Researcher: The target is holo-[acyl-carrier-protein] synthase from Phycisphaerae: MIAHGIDITEVPRIASMLRDHGDAFWTRVYTPAERSYCEANPARCPEHAAARFAAKEAVFKALGTGWAGGVAWTDCEVVHEPSGRPAVVLRGRALEIARAMGITRWSLSLTHTESQAAASAIAS

The starting nanobody, numbered sequentially along its chain, is: QVQLQESGGGLVQAGGSLRLSCVASGRTLSTAATVWFRQAPGKERKFVAAILGSNTYYAESVKGRFTISRDNAKNTVHLQMNSLKPEDTAVYYCHSRLKFDVVDYWGKGTQVTVSS

The predicted pose of the binder on its target:
């Protein structure tokens, strides 16, 4: 294990950002594939979006820079393996940092309630 | 409208020091992240240092030589650069961000040139 990060994100906060800013917030934080996944279930869209936000935060913490350290939110994409398990794909600045740290694998766990989403990311 | 202005760049000999400043208007820097990036000619912008609250972050290439700090009374973030090397030569940019910003805010940059 090279690094670990964990994050909790308030679902109502994400819901308000999506409501108040629409496409601007979507395109800044989420890839098109992530947005499509979230919008496929309108009733749970804010929960799914918050879970992806928390996942990105957890990954950026594991990289040692947090969201404040010069990465783009879309440098991190939450995808699903054929098994249905969530996984992480990095690109851009985040991928450069991960490679410099010797990171070759990510293990991601996500969970959420109506009010909170949490993510844990382990880099190895 | 958020505006950032860098200052303090210049020409300095290797081993010397410079102190950069980033002054903000339209945003209180004590509640935002402030990030220094630098860009050498023909290269991509690279992360240098960041401050958020009491937490500070540094690129490996500058740890121990550079110190980031914030003066809340003047709404200013500083980058103290010591033991400067020719490879530190770049335009240094100040960037301010809140977690939920939907627009990026950048200064115009300040040139730092380190002669050997």

Modeller: All structures and shifts in binding here are computational predictions, unconfirmed by measurement.

Researcher: Binder Val103, in CDR3, only grazes target Arg28. What does Val103→Leu do?

Modeller: It ranks far lower, with no reliable pose. So faint a contact doesn't explain that.

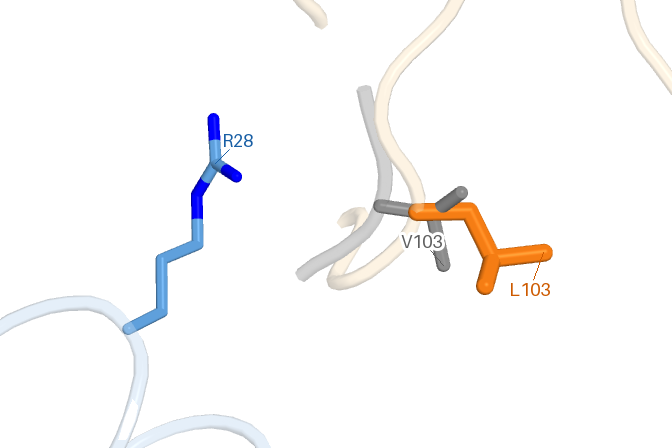
Val103→Leu laid onto the starting pose near target Arg28, with the old side chain gray, the new one orange and target residues blue. Only one of the repeated predictions is pictured each time, with dashes for its possible hydrogen bonds; the description keeps to bonds found in a majority of the models.

Researcher: Binder Phe100, also in CDR3, rests against target Arg13, Met17, Phe25 and Phe53. How about Phe100→Val?

Modeller: Computed binding goes down sharply, and the placement becomes uncertain. Valine is probably too short to fill this largely hydrophobic pocket between helices.

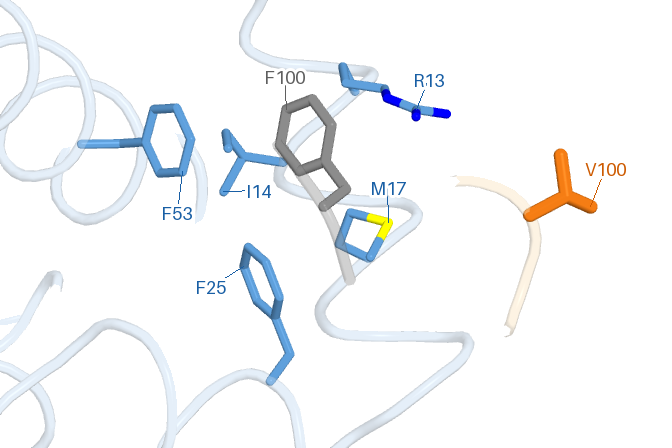
Phe100→Val on the starting pose, with target Arg13, Met17, Phe25 and Phe53.

Researcher: The binder's CDR3 Arg97 lies against target Trp67, hydrogen-bonds to the backbone of Trp67 and Val71, and sits near the like-charged Arg28. And Arg97→His?

Modeller: That mutant comes out far behind in the prediction, without a dependable pose. A short, rigid ring may be unable to reach the target backbone.

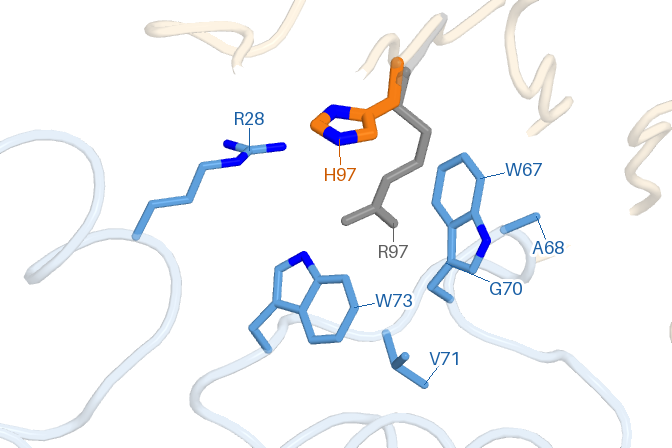
Arg97→His on the starting pose, near target Arg28, Trp67 and Val71.

Researcher: What about Arg97→Ile, at that same contact with target Trp67?

Modeller: It is predicted to weaken binding greatly, and no trustworthy pose emerges. Isoleucine's branched side chain cannot donate a hydrogen bond, which may matter beside exposed backbone.

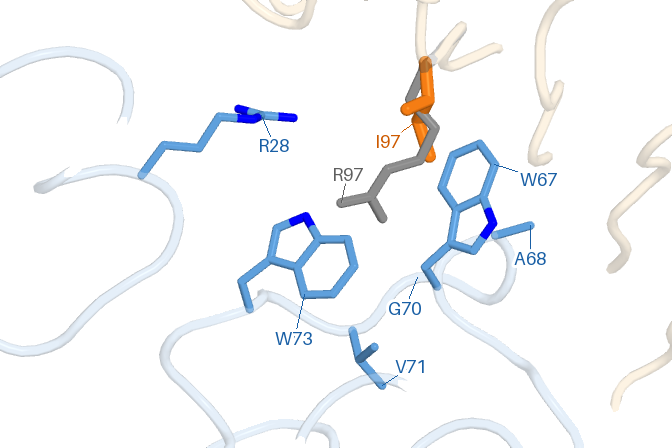
Arg97→Ile on the starting pose, near target Arg28, Trp67 and Val71.

Researcher: Binder Lys99, in CDR3, touches target Phe53, Trp67 and Trp73 and forms a salt bridge with Glu57. How does Lys99→Phe fare?

Modeller: It ranks much lower and cannot be placed with confidence. Lysine seems to do two jobs: its carbon chain meets the aromatic rings while its charged tip pairs with Glu57. Phenylalanine offers no charge.

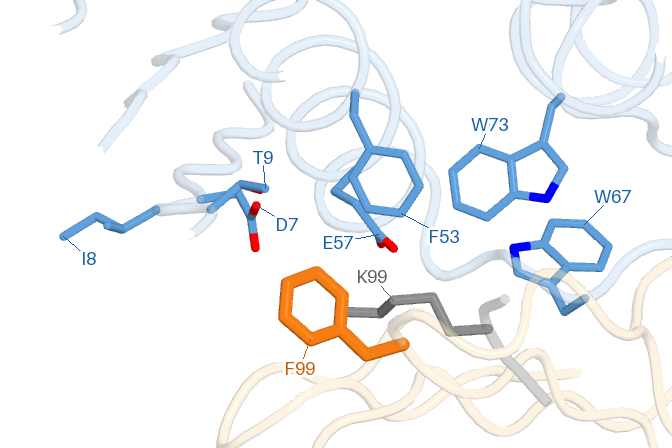
Lys99→Phe, with target Phe53, Glu57, Trp67 and Trp73.

Researcher: Back in the pocket by target Met17 and Phe25, what happens with Phe100→His?

Modeller: Computed binding drops steeply, leaving the pose unresolved. Histidine is aromatic, but likely too small and polar for these neighbours.

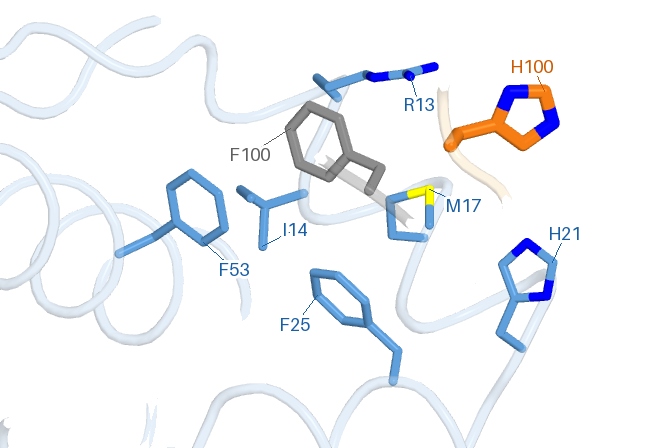
Phe100→His on the starting pose, with target Arg13, Met17, Phe25 and Phe53.

Researcher: And Lys99→Tyr, replacing the partner of target Glu57?

Modeller: This mutant falls far behind in the prediction, with no credible pose. A hydroxyl apparently cannot stand in for the positive charge, and the ring may crowd the site.

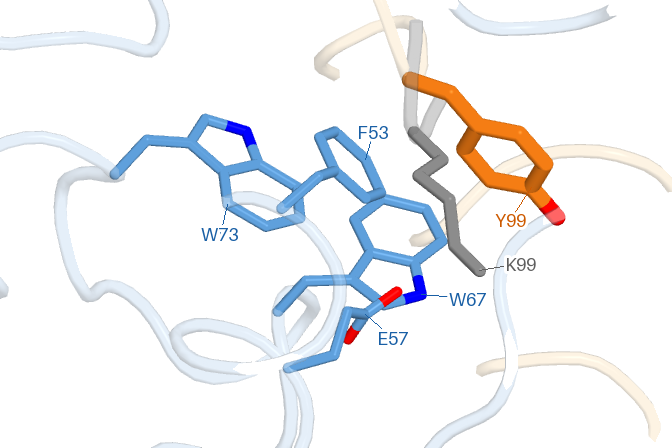
Lys99→Tyr on the starting pose, with target Phe53, Glu57, Trp67 and Trp73.

Researcher: Arg97→Lys keeps the charge where arginine bonds to the backbone of target Trp67 and Val71. What follows?

Modeller: It ranks far lower, and its placement is unreliable. Positive charge alone is evidently not enough. Lysine lacks arginine's flat hydrogen-bonding group and presumably still repels target Arg28.

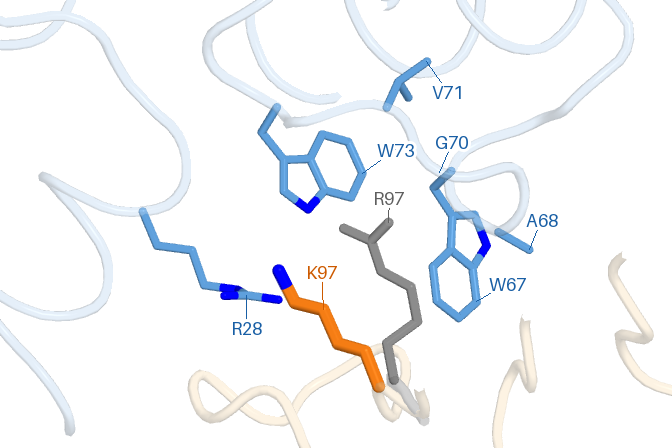
Arg97→Lys on the starting pose, near target Arg28, Trp67 and Val71.

Researcher: One mutant combines Ala33→Ile, Tyr57→Phe and Phe100→Asp. Binder Ala33, in CDR1, touches target Trp67 and Ala68; Tyr57, in CDR2, touches Thr65; and Phe100 fills its pocket. The result?

Modeller: The combination is predicted to weaken binding greatly and yields no convincing pose. Putting aspartate in a hydrophobic pocket is a plausible cause, but the three effects cannot be separated.

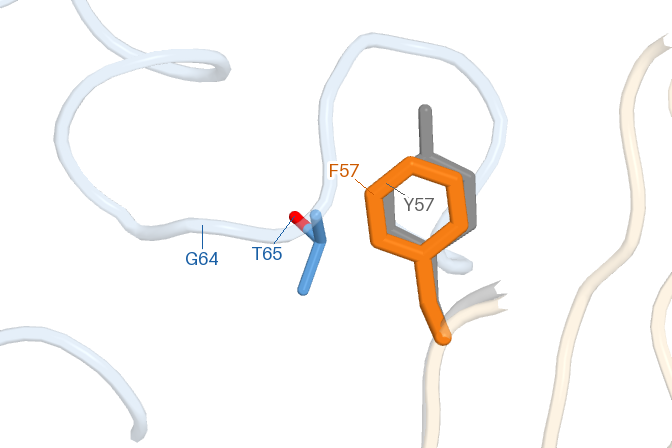
Tyr57→Phe on the starting pose, near target Gly64 and Thr65.

Researcher: What does Val103→Gln do at that light contact with target Arg28?

Modeller: Computed binding goes far down, again without a settled pose. The contacts offer no explanation, though with leucine also behind, valine's branching may help shape CDR3. The starting design remains the current lead.

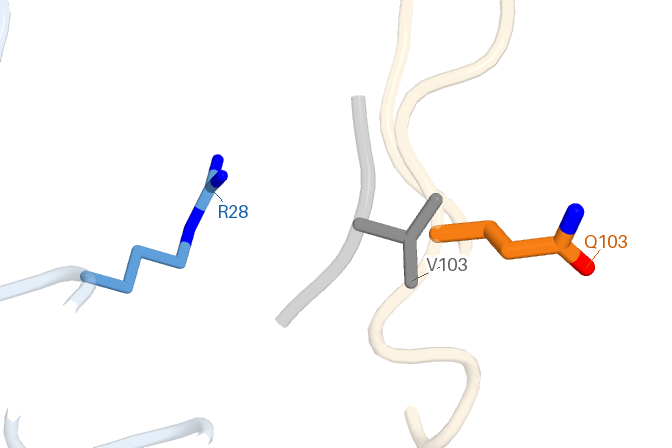
Val103→Gln on the starting pose, near target Arg28.

Researcher: Now take Thr31→Ser, Leu52→Tyr and Leu98→Arg together. Binder Thr31, in CDR1, has no steady target contact; Leu52, in CDR2, rests on target Ala68; and Leu98, in CDR3, brushes Trp67. How do they fare?

Modeller: The mutant ranks higher and becomes the current lead, carrying all three changes forward. Ser31 still has no steady contact, Tyr52 rests on Ala68, and Arg98 only brushes Trp67. These unchanged partners don't explain the gain, and no single change can take credit.

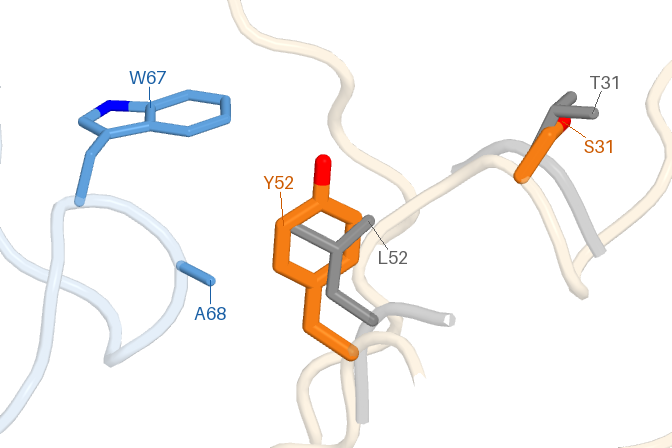
Leu52→Tyr and Thr31→Ser, with target Trp67 and Ala68.

Researcher: In this lead, CDR3 Val102 sits against target His21 and Phe25. What about Val102→Phe?

Modeller: It comes out far behind in the prediction. The ring keeps both contacts and also reaches target Met17 and Arg28, so more contact need not mean a better fit. Its bulk may disturb how CDR3 sits against the helices.

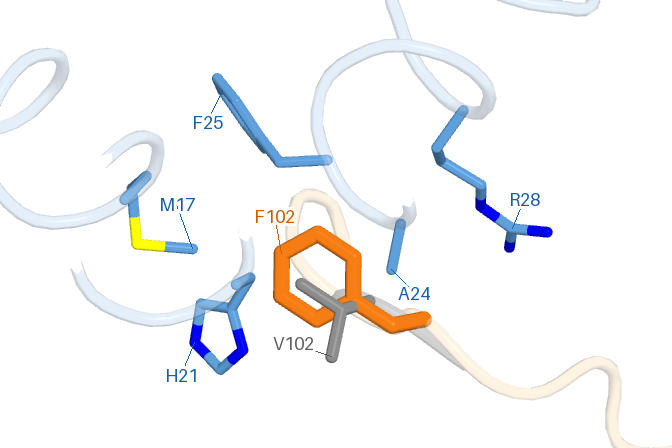
Val102→Phe, with target Met17, His21, Phe25 and Arg28.

Researcher: Binder Phe100 now touches target Ile14 as well as Arg13, Met17, Phe25 and Phe53. And Phe100→Leu?

Modeller: That ranks lower than the current lead. Leucine loses Ile14 but keeps the rest. Together with valine and histidine, it suggests the pocket favors both size and hydrophobicity, with phenylalanine supplying them best among those tried.

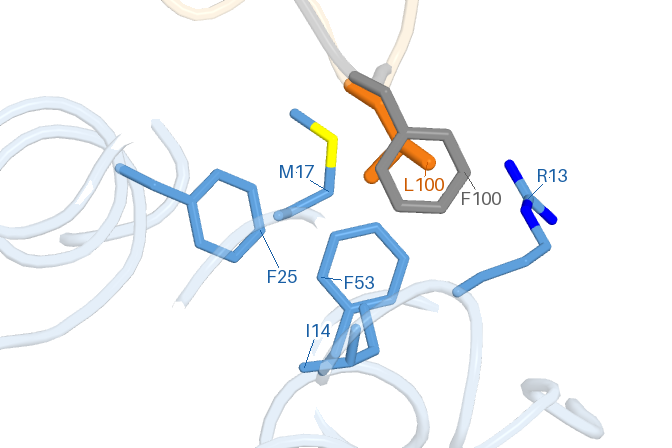
Phe100→Leu, with target Arg13, Ile14, Met17, Phe25 and Phe53.

Researcher: The lead's Arg97 lies against target Trp67 and hydrogen-bonds to its backbone. What does Arg97→Gln do?

Modeller: Computed binding goes up substantially, making this the current lead. Gln97 keeps both interactions, and binder Tyr52 now also meets Trp67. Glutamine may suit the site because it offers a flat hydrogen-bonding group on a flexible chain, without positive charge near target Arg28. Histidine, isoleucine and lysine each lack part of that combination, though they were tried before the neighbouring Leu98→Arg and its companion changes.

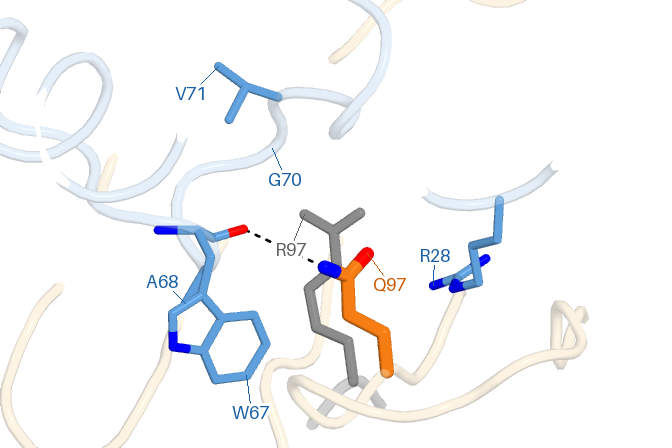
Arg97→Gln, near target Arg28, Trp67 and Val71.

Researcher: Binder Ala50, in CDR2, makes only glancing contact with target Ala68 and Gly69. How about Ala50→Asp?

Modeller: The change is predicted to weaken binding greatly. Asp50 presses on Gly69 and hydrogen-bonds to its backbone, but binder Ala33 loses Trp67 and Ala68, and Gln97 loses its bond to Trp67. The larger, charged side chain probably displaces this target loop, costing more than the new bond repays.

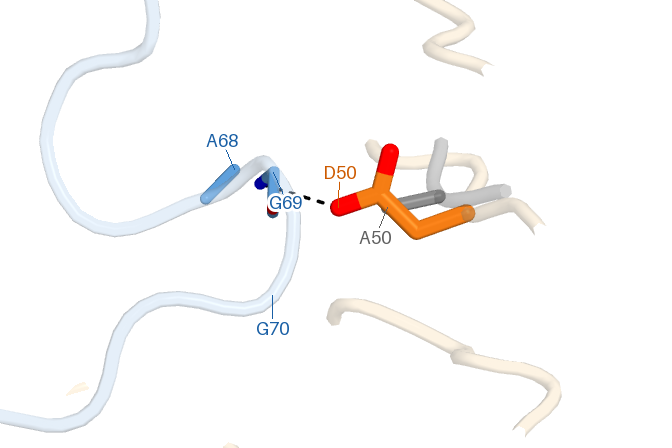
Ala50→Asp, with target Ala68, Gly69 and Gly70.

Researcher: In the current lead, binder Tyr57 rests on target Thr65 and Gly69. What happens with Tyr57→Trp?

Modeller: It comes out ahead in the prediction and is kept. Trp57 retains both contacts, adds Ala68 and hydrogen-bonds to the backbone of Gly64. The broad indole likely covers this glycine-rich loop better, enough to offset two losses: binder Phe47's contact with Gly69 and Gln97's bond to Trp67. That bond therefore seems not to be essential.

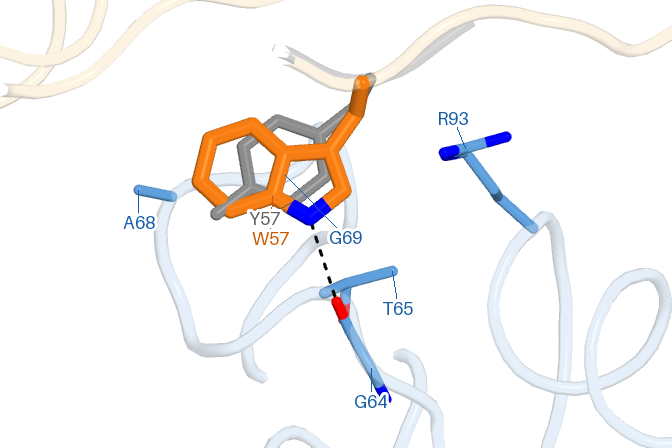
Tyr57→Trp, with target Gly64, Thr65, Ala68 and Gly69.

Researcher: Which design is best overall?

Modeller: The one carrying Thr31→Ser, Leu52→Tyr, Tyr57→Trp, Arg97→Gln and Leu98→Arg. It ranks far higher than the start, with a confidently predicted interface.

Its sequence is: QVQLQESGGGLVQAGGSLRLSCVASGRTLSSAATVWFRQAPGKERKFVAAIYGSNTWYAESVKGRFTISRDNAKNTVHLQMNSLKPEDTAVYYCHSQRKFDVVDYWGKGTQVTVSS

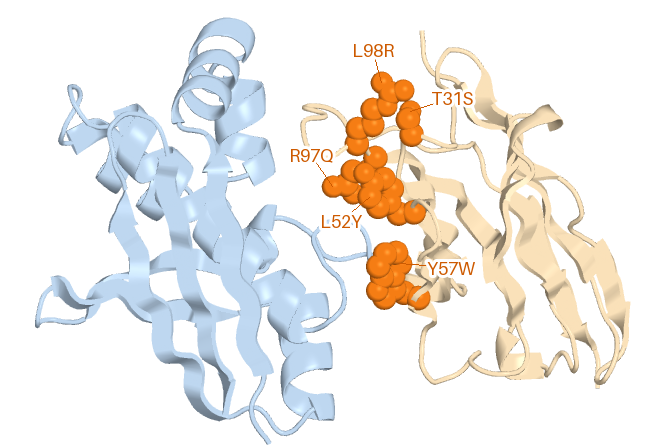
The final complex, with the target pale blue, the binder pale orange and the changed side chains as orange spheres.

Researcher: So what does this target want from a binder?

Modeller: Against the target's helices, the predictions favor a large hydrophobic ring, Phe100, in the pocket of Arg13, Met17, Phe25 and Phe53. They also favor a slender cation, Lys99, reaching Glu57 among aromatic residues, and a compact Val102 against His21, Ala24 and Phe25. Binder Asp101 bonds to target Arg28 through its backbone and Asp104 forms a salt bridge with it, though neither was varied.

Along the target loop from Gly64 to Gly70, they favor neutral, polar Gln97 against Trp67, broad Trp57 over the backbone, and small Ala50. Binder Ala33, Phe47 and Tyr52 also touch this loop, but their individual contributions are untested.

The predictions argue against smaller or polar residues at binder position 100, aromatic rings at 99 or 102, histidine, isoleucine or lysine at 97, and aspartate at 50. They also favor keeping Val103, despite how little it touches the target.